# Shaping a minibinder for an ArsR family regulator

A leucine in a loop of this target, a DNA-binding transcriptional regulator of the ArsR family, sits where a helix and a strand of our 64-residue starting minibinder come together.

Target sequence: MSSSGTDHRLEDIAVRDTRVSDAIDEPMRAMILDILSEEALTATEVHGRLEDRSVDRTENTVRHHINELRDAGLVDVVRFEEGRGGTTKYYHANTIVLSYSLPASADDAVEEMIEAVQPQIGDALDTLTKDHDDAIAEIVADMQPCEHCQTQKYETYVLLTVLRRAFVRGHRDS

Starting binder: MYVVLNREQFEELQRRFLEHPEDFAGYTEEEKLELQIDFEIGDVFFDLREGNPNAKVVIKLPER

Predicted starting complex, target first:
């Protein structure tokens, strides 16, 4: 007997990629990819952003990880800048990771942590959607192609971007 | 596991999620909500990267 029909149908769309998995399983490379998803940066600038997140690694180590991401096809060189010391490369992620895996053995601990922080996340979302609704609406209007286009996905994108940046700032200060 | 999708593949997965929910019956409600959020963010990402043939997303899909 065959497995579930659902599994077979999704396999024709979804291709497992072990090279990508290997590249982003390293936490530092996942952070670098996230940083480069927001804007095009030089390796020096990526290093600075990691210092802002309290990640203390050498710039040479950061360059190595950027090269690993580039070799995996996740980061492009999008422009060059000529200067005194030669050519400076600007990198930009061509890939965004929408969801990350954790070890299956961690499921119970993760559930417990979610339950512990869920109310505070709810409060943060309430603050954003109730007290900053006009600001969100202005940002969404600037991002979307027309006034009557689907706004929900842009609102979600803005909310998650704000929460991610707040997380980075909070992690730096703790 | 991680699945890598270009825009065409991503839009096809999204279309199936919306039009053929029976194909996702094995997913929990939380898994479906997480996937719906992934679709919203991925749509915006591809819009912002329109014109880049290398643009792609990585999604974790439940194994069933």
């Amino acid at each position: 007997m065959s497995s579930s029909g659902t599994d077979h149908r999704l396999e024709d769309i979804a291709v497992r990629d072990t090279r990508v998995s290997d590249a982003i399983d390293e936490p530092m490379r996942a952070m670098i990819l996230d940083i480069l998803s927001e804007e095009a940066l030089t390796a020096t600038e990526v290093h600075g952003r990691l210092e802002d997140r309290s990640v203390d690694r050498t710039e040479n180590t950061v360059r190595h990880h950027i090269n690993e991401l580039r070799d995996a096809g996740l980061v492009d060189v999008v422009r060059f800048e000529e200067g005194r010391g030669g050519t400076t490369k600007y990198y930009h992620a061509n890939t965004i990771v929408l969801s990350y895996s954790l070890p299956a053995s961690a499921d119970d601990a993760v559930e417990e942590m979610i339950e512990a922080v869920q109310p505070q996340i709810g409060d943060a979302l309430d603050t954003l959607t109730k007290d900053h609704d006009d600001a969100i609406a202005e940002i969404v209007a600037d991002m979307q192609p027309c006034e009557h286009c689907q706004t929900q996905k842009y609102e979600t994108y803005v909310l998650l971007t704000v929460l991610r940046r707040a997380f980075v700032r909070g992690h730096r200060d703790s | 596991m991680y699945v890598v999708l270009n825009r065409e593949q991503f839009e096809e997965l999204q279309r199936r999620f919306l039009e053929h929910p029976e194909d996702f019956a094995g997913y929990t409600e939380e898994e479906k909500l997480e996937l719906q959020i992934d679709f919203e963010i991925g749509d915006v990402f591809f819009d912002l990267r329109e014109g880049n043939p290398n643009a792609k997303v990585v999604i974790k899909l439940p194994e069933r």

That leucine is target L98. The binder's second strand pairs with the target backbone from N94 to L98, its second helix lies across the target helix bearing Y157, and its first strand and helix meet the target's N-terminal region.

Nothing here is measured: the structures are predicted, and each outcome is inferred from how a model rates the interface. Every trial modifies the working design, the best sequence so far, and substitutions always refer to the binder.

## Trial 1: L48F+R64L

Problem: Binder L48, in the second helix, rests on target Y157, while the terminal R64 grazes target D7. What do L48F+R64L do?

Solution: Predicted affinity is lower, so the starting design stays. F48 keeps target Y157 and adds M143, while L64 finds no lasting partner. The contacts offer no clear explanation for the drop.

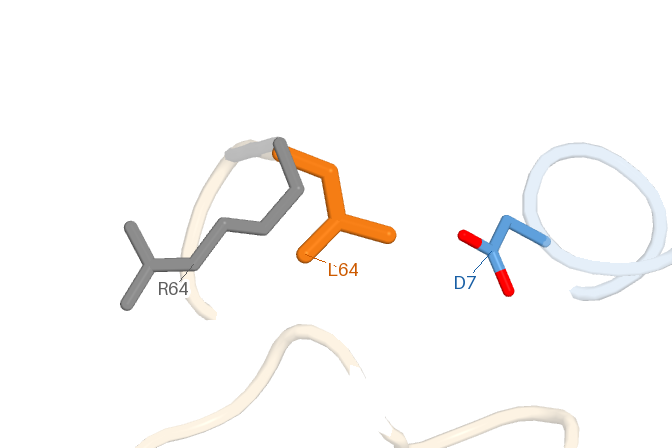
R64L near target D7, with the old side chain in gray, the new one in orange and target residues in blue. Each close-up shows one of several predicted models, with close polar atoms joined by dashes; some don't hold up in repeat predictions, and the text doesn't count them.

## Trial 2: F45L+I59V

Problem: Binder F45, in the second helix, covers target T95 and I96, and I59, in the second strand, touches target L98. Can the smaller F45L+I59V do the same work?

Solution: Predicted binding is greatly reduced, and the model cannot place the binder reliably. Trimming both side chains may leave this hydrophobic patch underfilled.

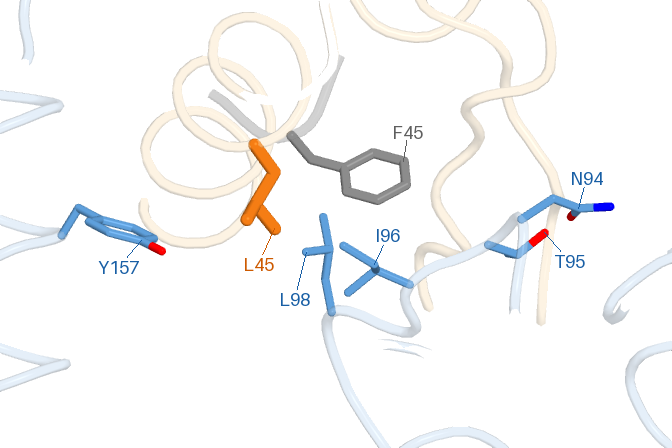
F45L beside target T95, I96, L98 and Y157.

## Trial 3: F45I+R49L

Problem: One turn beyond F45 and its contacts with target T95 and I96, binder R49 hydrogen bonds to target H92 and the backbones of S37 and A93. How do F45I+R49L fare?

Solution: The pair comes out far behind in the prediction, with no trustworthy binding mode. Leucine's side chain cannot donate hydrogen bonds and isoleucine lacks a broad ring, so either loss could matter.

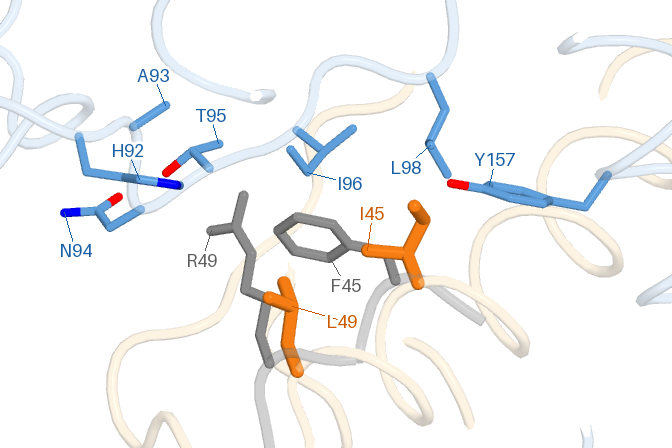
F45I+R49L near target H92, A93, T95 and I96.

## Trial 4: E12D+D38N+I41L+F45I

Problem: Binder E12, in the first helix, touches target I13. In the second helix, D38 meets target L98 and bonds to S99, I41 nestles among target L98, T156, Y157 and L160, and F45 covers target T95 and I96. Are E12D+D38N+I41L+F45I as conservative as they look?

Solution: The variant scores far below the working design, and its placement is uncertain. Reshaping the adjacent hydrophobic residues 41 and 45 is a plausible cause, though nothing isolates it.

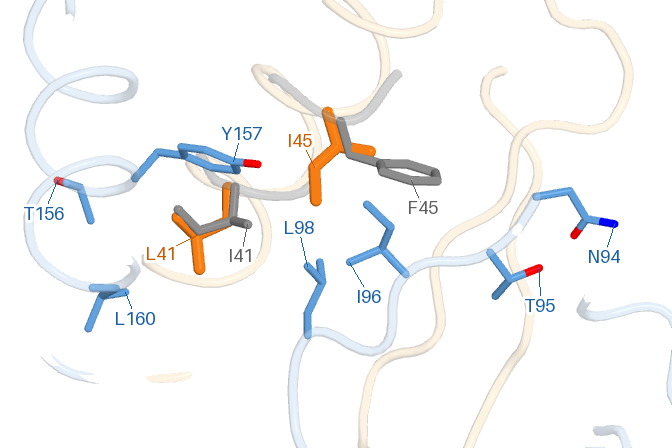
I41L+F45I among target I96, L98, T156, Y157 and L160.

## Trial 5: F45R+K60R

Problem: Binder K60, in the second strand, touches target S99 and S101 and bonds to S99 through its backbone. What happens when it changes along with F45, the cover for target T95 and I96, in F45R+K60R?

Solution: Predicted affinity is much lower. R60 reproduces the lysine's contacts. R45 touches target I96 and hydrogen bonds to Y157 but loses T95, and binder R49 lets go of target H92. A charge in this nonpolar patch is the likelier culprit.

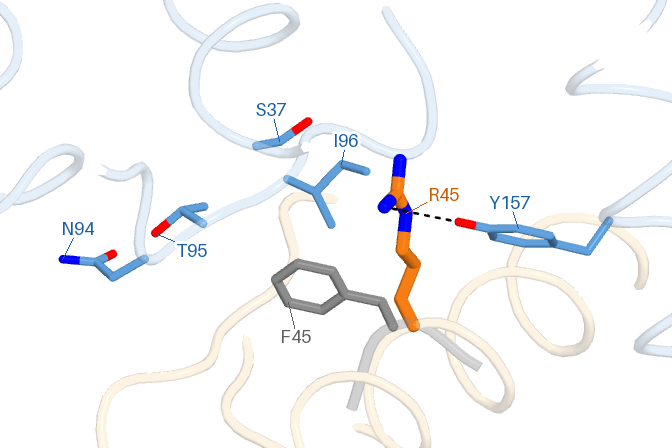
F45R beside target T95, I96 and Y157.

## Trial 6: E40R+N54Q+K60P

Problem: Binder E40, in the second helix, touches target K153 and bonds to T156. Binder N54, in a loop, meets target N94, and K60 lies along target S99 and S101. What comes of E40R+N54Q+K60P?

Solution: Predicted binding is improved, and this becomes the working design. R40 keeps the glutamate's contacts and adds target Q152, Q54 stays on target N94, and P60 touches S99 without the backbone bond. Binder F10 also gains target L98. Arginine's reach may help despite the nearby target lysine, but the credit belongs to the set.

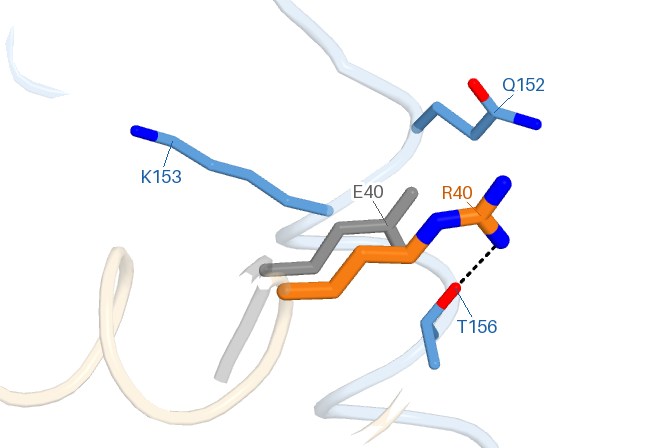
E40R with target Q152, K153 and T156.

## Trial 7: K56M+V58Y+L61Q

Problem: In the second strand, binder K56 pairs with the backbone of target N94 and I96. V58 pairs with target I96 and L98 and touches V20 and V97, while L61 meets target L10 and R16. How does the strand take K56M+V58Y+L61Q?

Solution: It comes out behind in the prediction, and the binder shifts. M56 takes over the pairing with target I96 and L98, Y58 moves to S99 and S101, and Q61 loses steady contact. The strand slips by two residues, perhaps because tyrosine is too large for the valine's place.

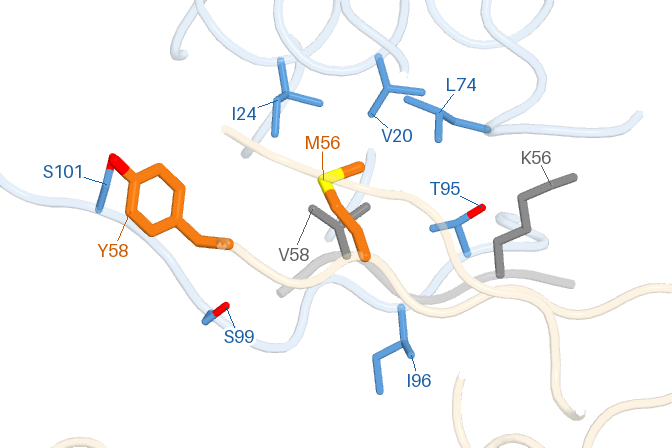
K56M+V58Y near target V20, I96, S99 and S101, with the old binder laid onto the new pose.

## Trial 8: V4R+D38I+I41Y

Problem: Binder V4, in the first strand, touches target V20. Binder D38 meets target L98 and S99, and I41 sits among target L98, T156, Y157 and L160. Is there room for V4R+D38I+I41Y?

Solution: Predicted binding is sharply reduced, and no dependable complex emerges. Arginine and tyrosine may crowd sites that suit compact nonpolar groups, and isoleucine gives up the side-chain bond to target S99.

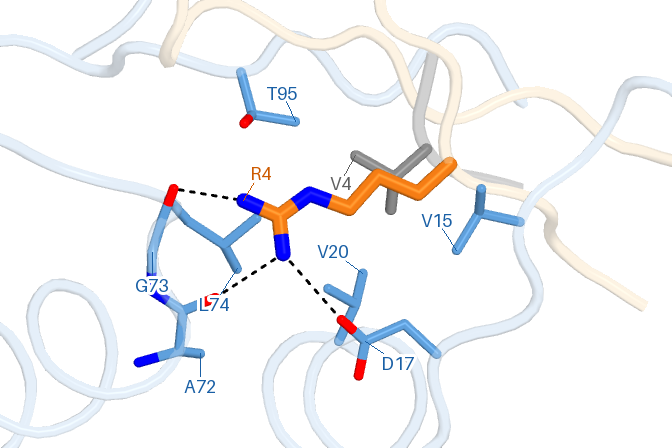
V4R near target V15, D17 and V20.

## Trial 9: R16V+P60A

Problem: Binder R16, in the first helix, forms a salt bridge with target D12 and touches I13. Binder P60 rests against target S99. Where do R16V+P60A lead?

Solution: Predicted affinity is higher, and both substitutions join the working design. V16 trades the salt bridge for contact with target R9 and L10. A60 regains the backbone bond to target S99 and touches Y100 and S101, probably because alanine has the backbone NH that proline lacks. Either substitution could drive the gain.

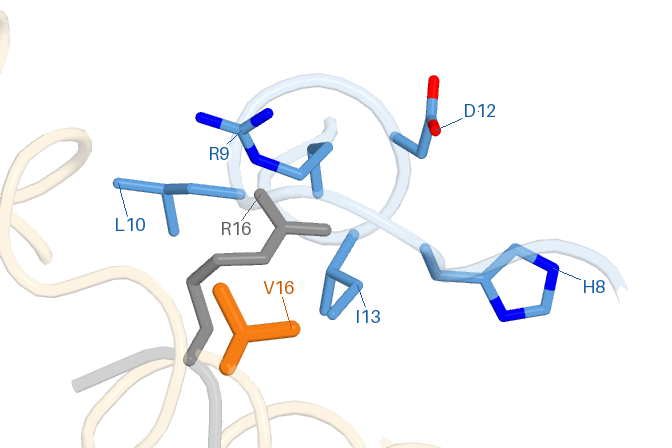
R16V among target R9, L10, D12 and I13.

## Trial 10: E12D+E19A+D38N+L48I

Problem: Binder E12 bonds to the backbone of target H8 and touches I13, and E19, also in the first helix, sits near the like-charged target D7. Binder D38 meets target L98 and S99, while L48 now only brushes target M143 and Y157. What do E12D+E19A+D38N+L48I change?

Solution: The variant scores above the working design and replaces it. D12 hydrogen bonds to target H8, N38 keeps L98 without the S99 bond, and I48 settles against Y157. A19 has no steady contact but may relieve charge repulsion. E12D and D38N also appeared in trial 4, which points to I41L or F45I as the trouble there, although the background differs.

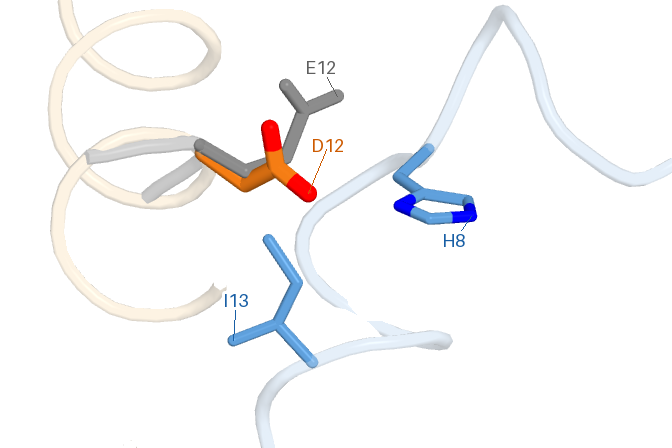
E12D beside target H8 and I13.

## Trial 11: D43P+V44T

Problem: In the second helix, binder D43 forms a salt bridge with target K153, and V44 fits against target K153, Y154 and Y157. What follows from D43P+V44T?

Solution: Predicted affinity is far lower. P43 has no stable partner, T44 turns up at target R164 and V168, and binder Y2 loses its backbone pairing with target D17. Proline probably distorts the helix, while threonine brings a hydroxyl to a largely nonpolar contact.

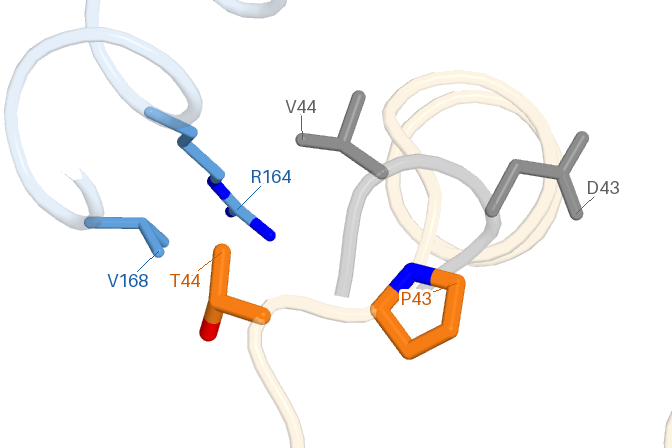
V44T+D43P with target R164 and V168, the old binder laid onto the new pose.

## Trial 12: M1F+Y2H+F10Y+R15T

Problem: In the first strand, binder M1 touches target A14 and R16, and Y2 lies against target S21, I24 and Y100, bonding to the backbones of D17 and S101. In the first helix, F10 meets target L98 and R15 has no regular partner. How do M1F+Y2H+F10Y+R15T perform?

Solution: They come out well behind in the prediction, which settles on no convincing arrangement. Histidine may be too short to replace tyrosine's contacts, but the other substitutions could contribute.

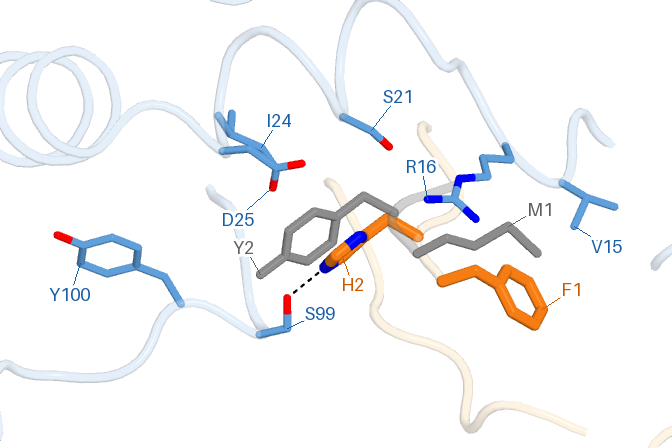
Y2H+M1F near target R16, S21, I24 and Y100.

## Trial 13: R15W+N38E+V44L

Problem: Binder R15 makes no sustained target contact, N38 touches target L98, and V44 sits against target K153, Y154 and Y157. Can the interface accommodate R15W+N38E+V44L?

Solution: Predicted binding is heavily reduced, and the binder moves. W15 remains unengaged, E38 only skims target L98 and S99, and L44 lands on target R164 and F167. Both replacements of V44 accompany a similar relocation, suggesting that valine's size and nonpolar character help seat the helix.

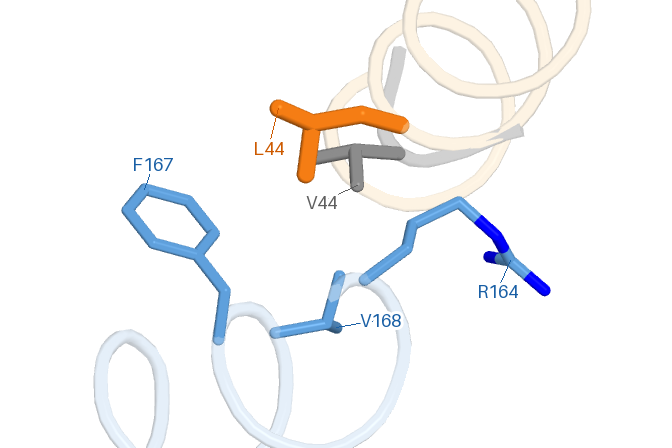
V44L with target R164, F167 and V168, the old binder laid onto the new pose.

## Trial 14: V16D+H20N+R49F+A60Q

Problem: Binder V16 touches target R9 and L10, and H20, in a loop, also meets target R9. Binder R49 bonds to target S37, H92 and A93, and A60 lies along target S99 to S101. What is the effect of V16D+H20N+R49F+A60Q?

Solution: This set scores far below the working design. D16 gains a salt bridge to target R9, N20 stays beside that arginine, and Q60 adds hydrogen bonds to target S101. F49 touches target H92 but forfeits the arginine's hydrogen bonds, a loss that may outweigh the new polar contacts.

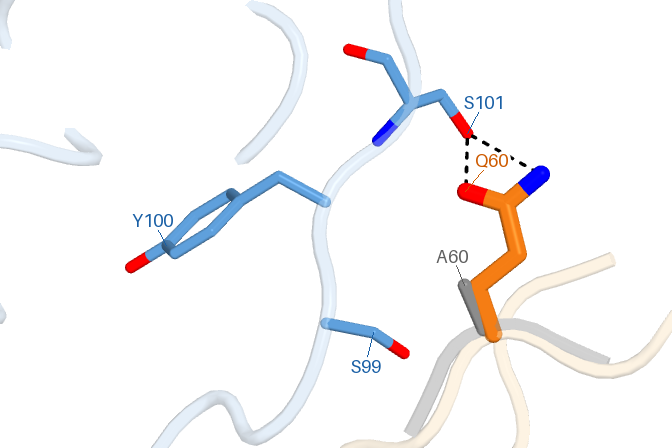
A60Q alongside target S99, Y100 and S101.

## Trial 15: D12N+F45E+I59R

Problem: Binder D12 hydrogen bonds to target H8, F45 covers target T95 and I96, and I59 lightly contacts target L98 and S99. How do D12N+F45E+I59R compare?

Solution: Predicted affinity is much lower, with no credible docking. Charged groups beside target I96 and L98 are probably costly to strip of water. Smaller, positive and negative replacements for F45 have now all accompanied large drops.

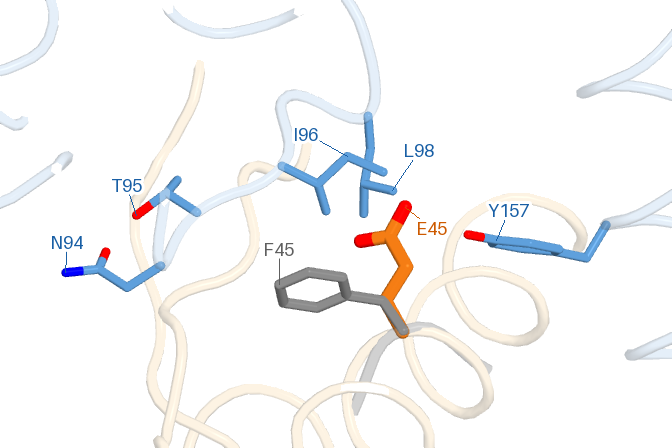
F45E near target T95, I96 and Y157, with the variant laid onto the earlier design's pose.

## Trial 16: F10V+D47P+I59V

Problem: Binder F10 touches target L98, D47 in the second helix hydrogen bonds to target Y154, and I59 grazes target L98 and S99. What do F10V+D47P+I59V bring?

Solution: Predicted binding is strongly reduced. V59 contacts target L98, but V10 and P47 lose their partners, and binder R40 loses target Q152 and its bond to T156. Valine may be too short at position 10, and proline may disturb the helix.

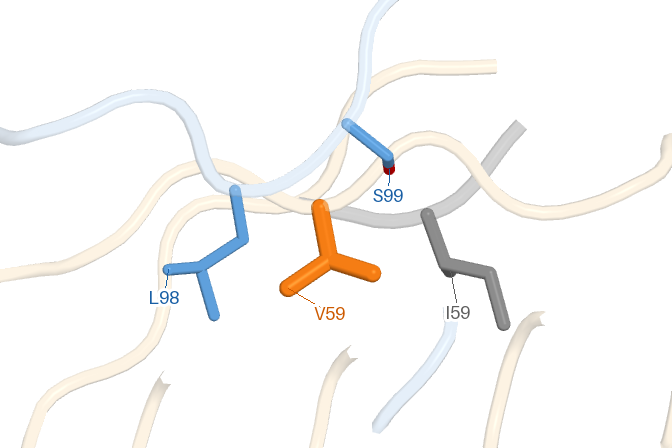
I59V next to target L98 and S99.

## Trial 17: D47H+A55R

Problem: Binder D47 bonds to target Y154, and A55, in the loop before the second strand, just reaches target N94. How does D47H+A55R turn out?

Solution: It falls far behind in the prediction. H47 keeps the bond and rests against target Y154, while R55 skims target A93 to T95. These local contacts do not explain the drop, though elsewhere binder Y2 loses its pairing with target D17 and I41 loses target T156.

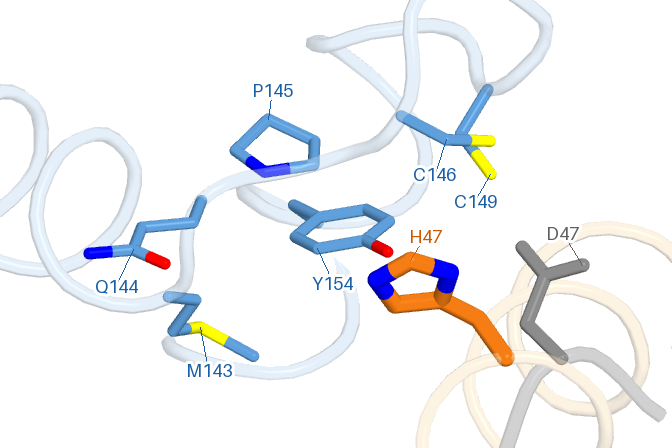
D47H near target M143, P145 and Y154.

## What this target wants from a binder

The best design is the one from trial 10. It carries E12D+R16V+E19A+D38N+E40R+L48I+N54Q+K60A and comes out far ahead of the start in the prediction, with a confidently modelled interface.

Final binder: MYVVLNREQFEDLQRVFLAHPEDFAGYTEEEKLELQINFRIGDVFFDIREGNPQAKVVIALPER

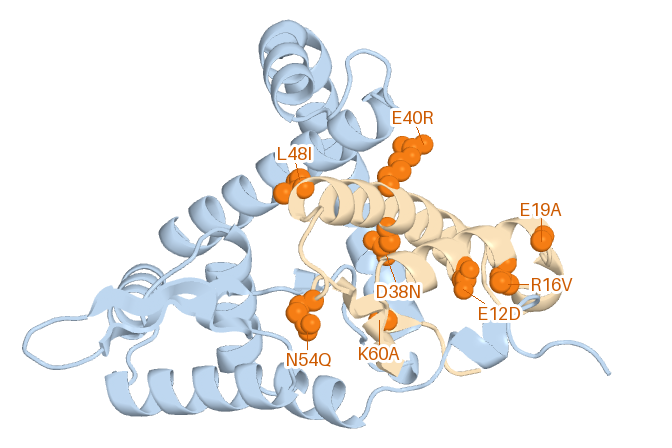
The final complex, with the target in pale blue, the binder in pale orange and side chains that differ from the start as orange spheres.

Because substitutions always came in groups, each positional preference is an inference. The predictions favor a closely fitted hydrophobic face on the binder's second helix: I41 against target L98 and L160, compact V44 against target Y154 and Y157, and aromatic F45 over target T95 and I96. Around that face they favor polar binder residues, with R40 reaching target T156, D43 pairing with K153, D47 bonding to Y154, and R49 bonding to H92 and nearby backbone.

They also favor a second strand that pairs in register with target N94 to L98, with valine at binder position 58 and alanine at 60. Toward the binder's N-terminus, they favor aromatic Y2 against target I24 and Y100, small nonpolar V4 against target V20, F10 on target L98, V16 on target L10, and a neutral residue at 19 near target D7.

The modelled results argue against replacing binder F45 or R49, adding bulk at 41, 44 or 58, and putting proline in the second helix. Extra contacts alone do not ensure higher predicted affinity, especially when established ones are lost to make them.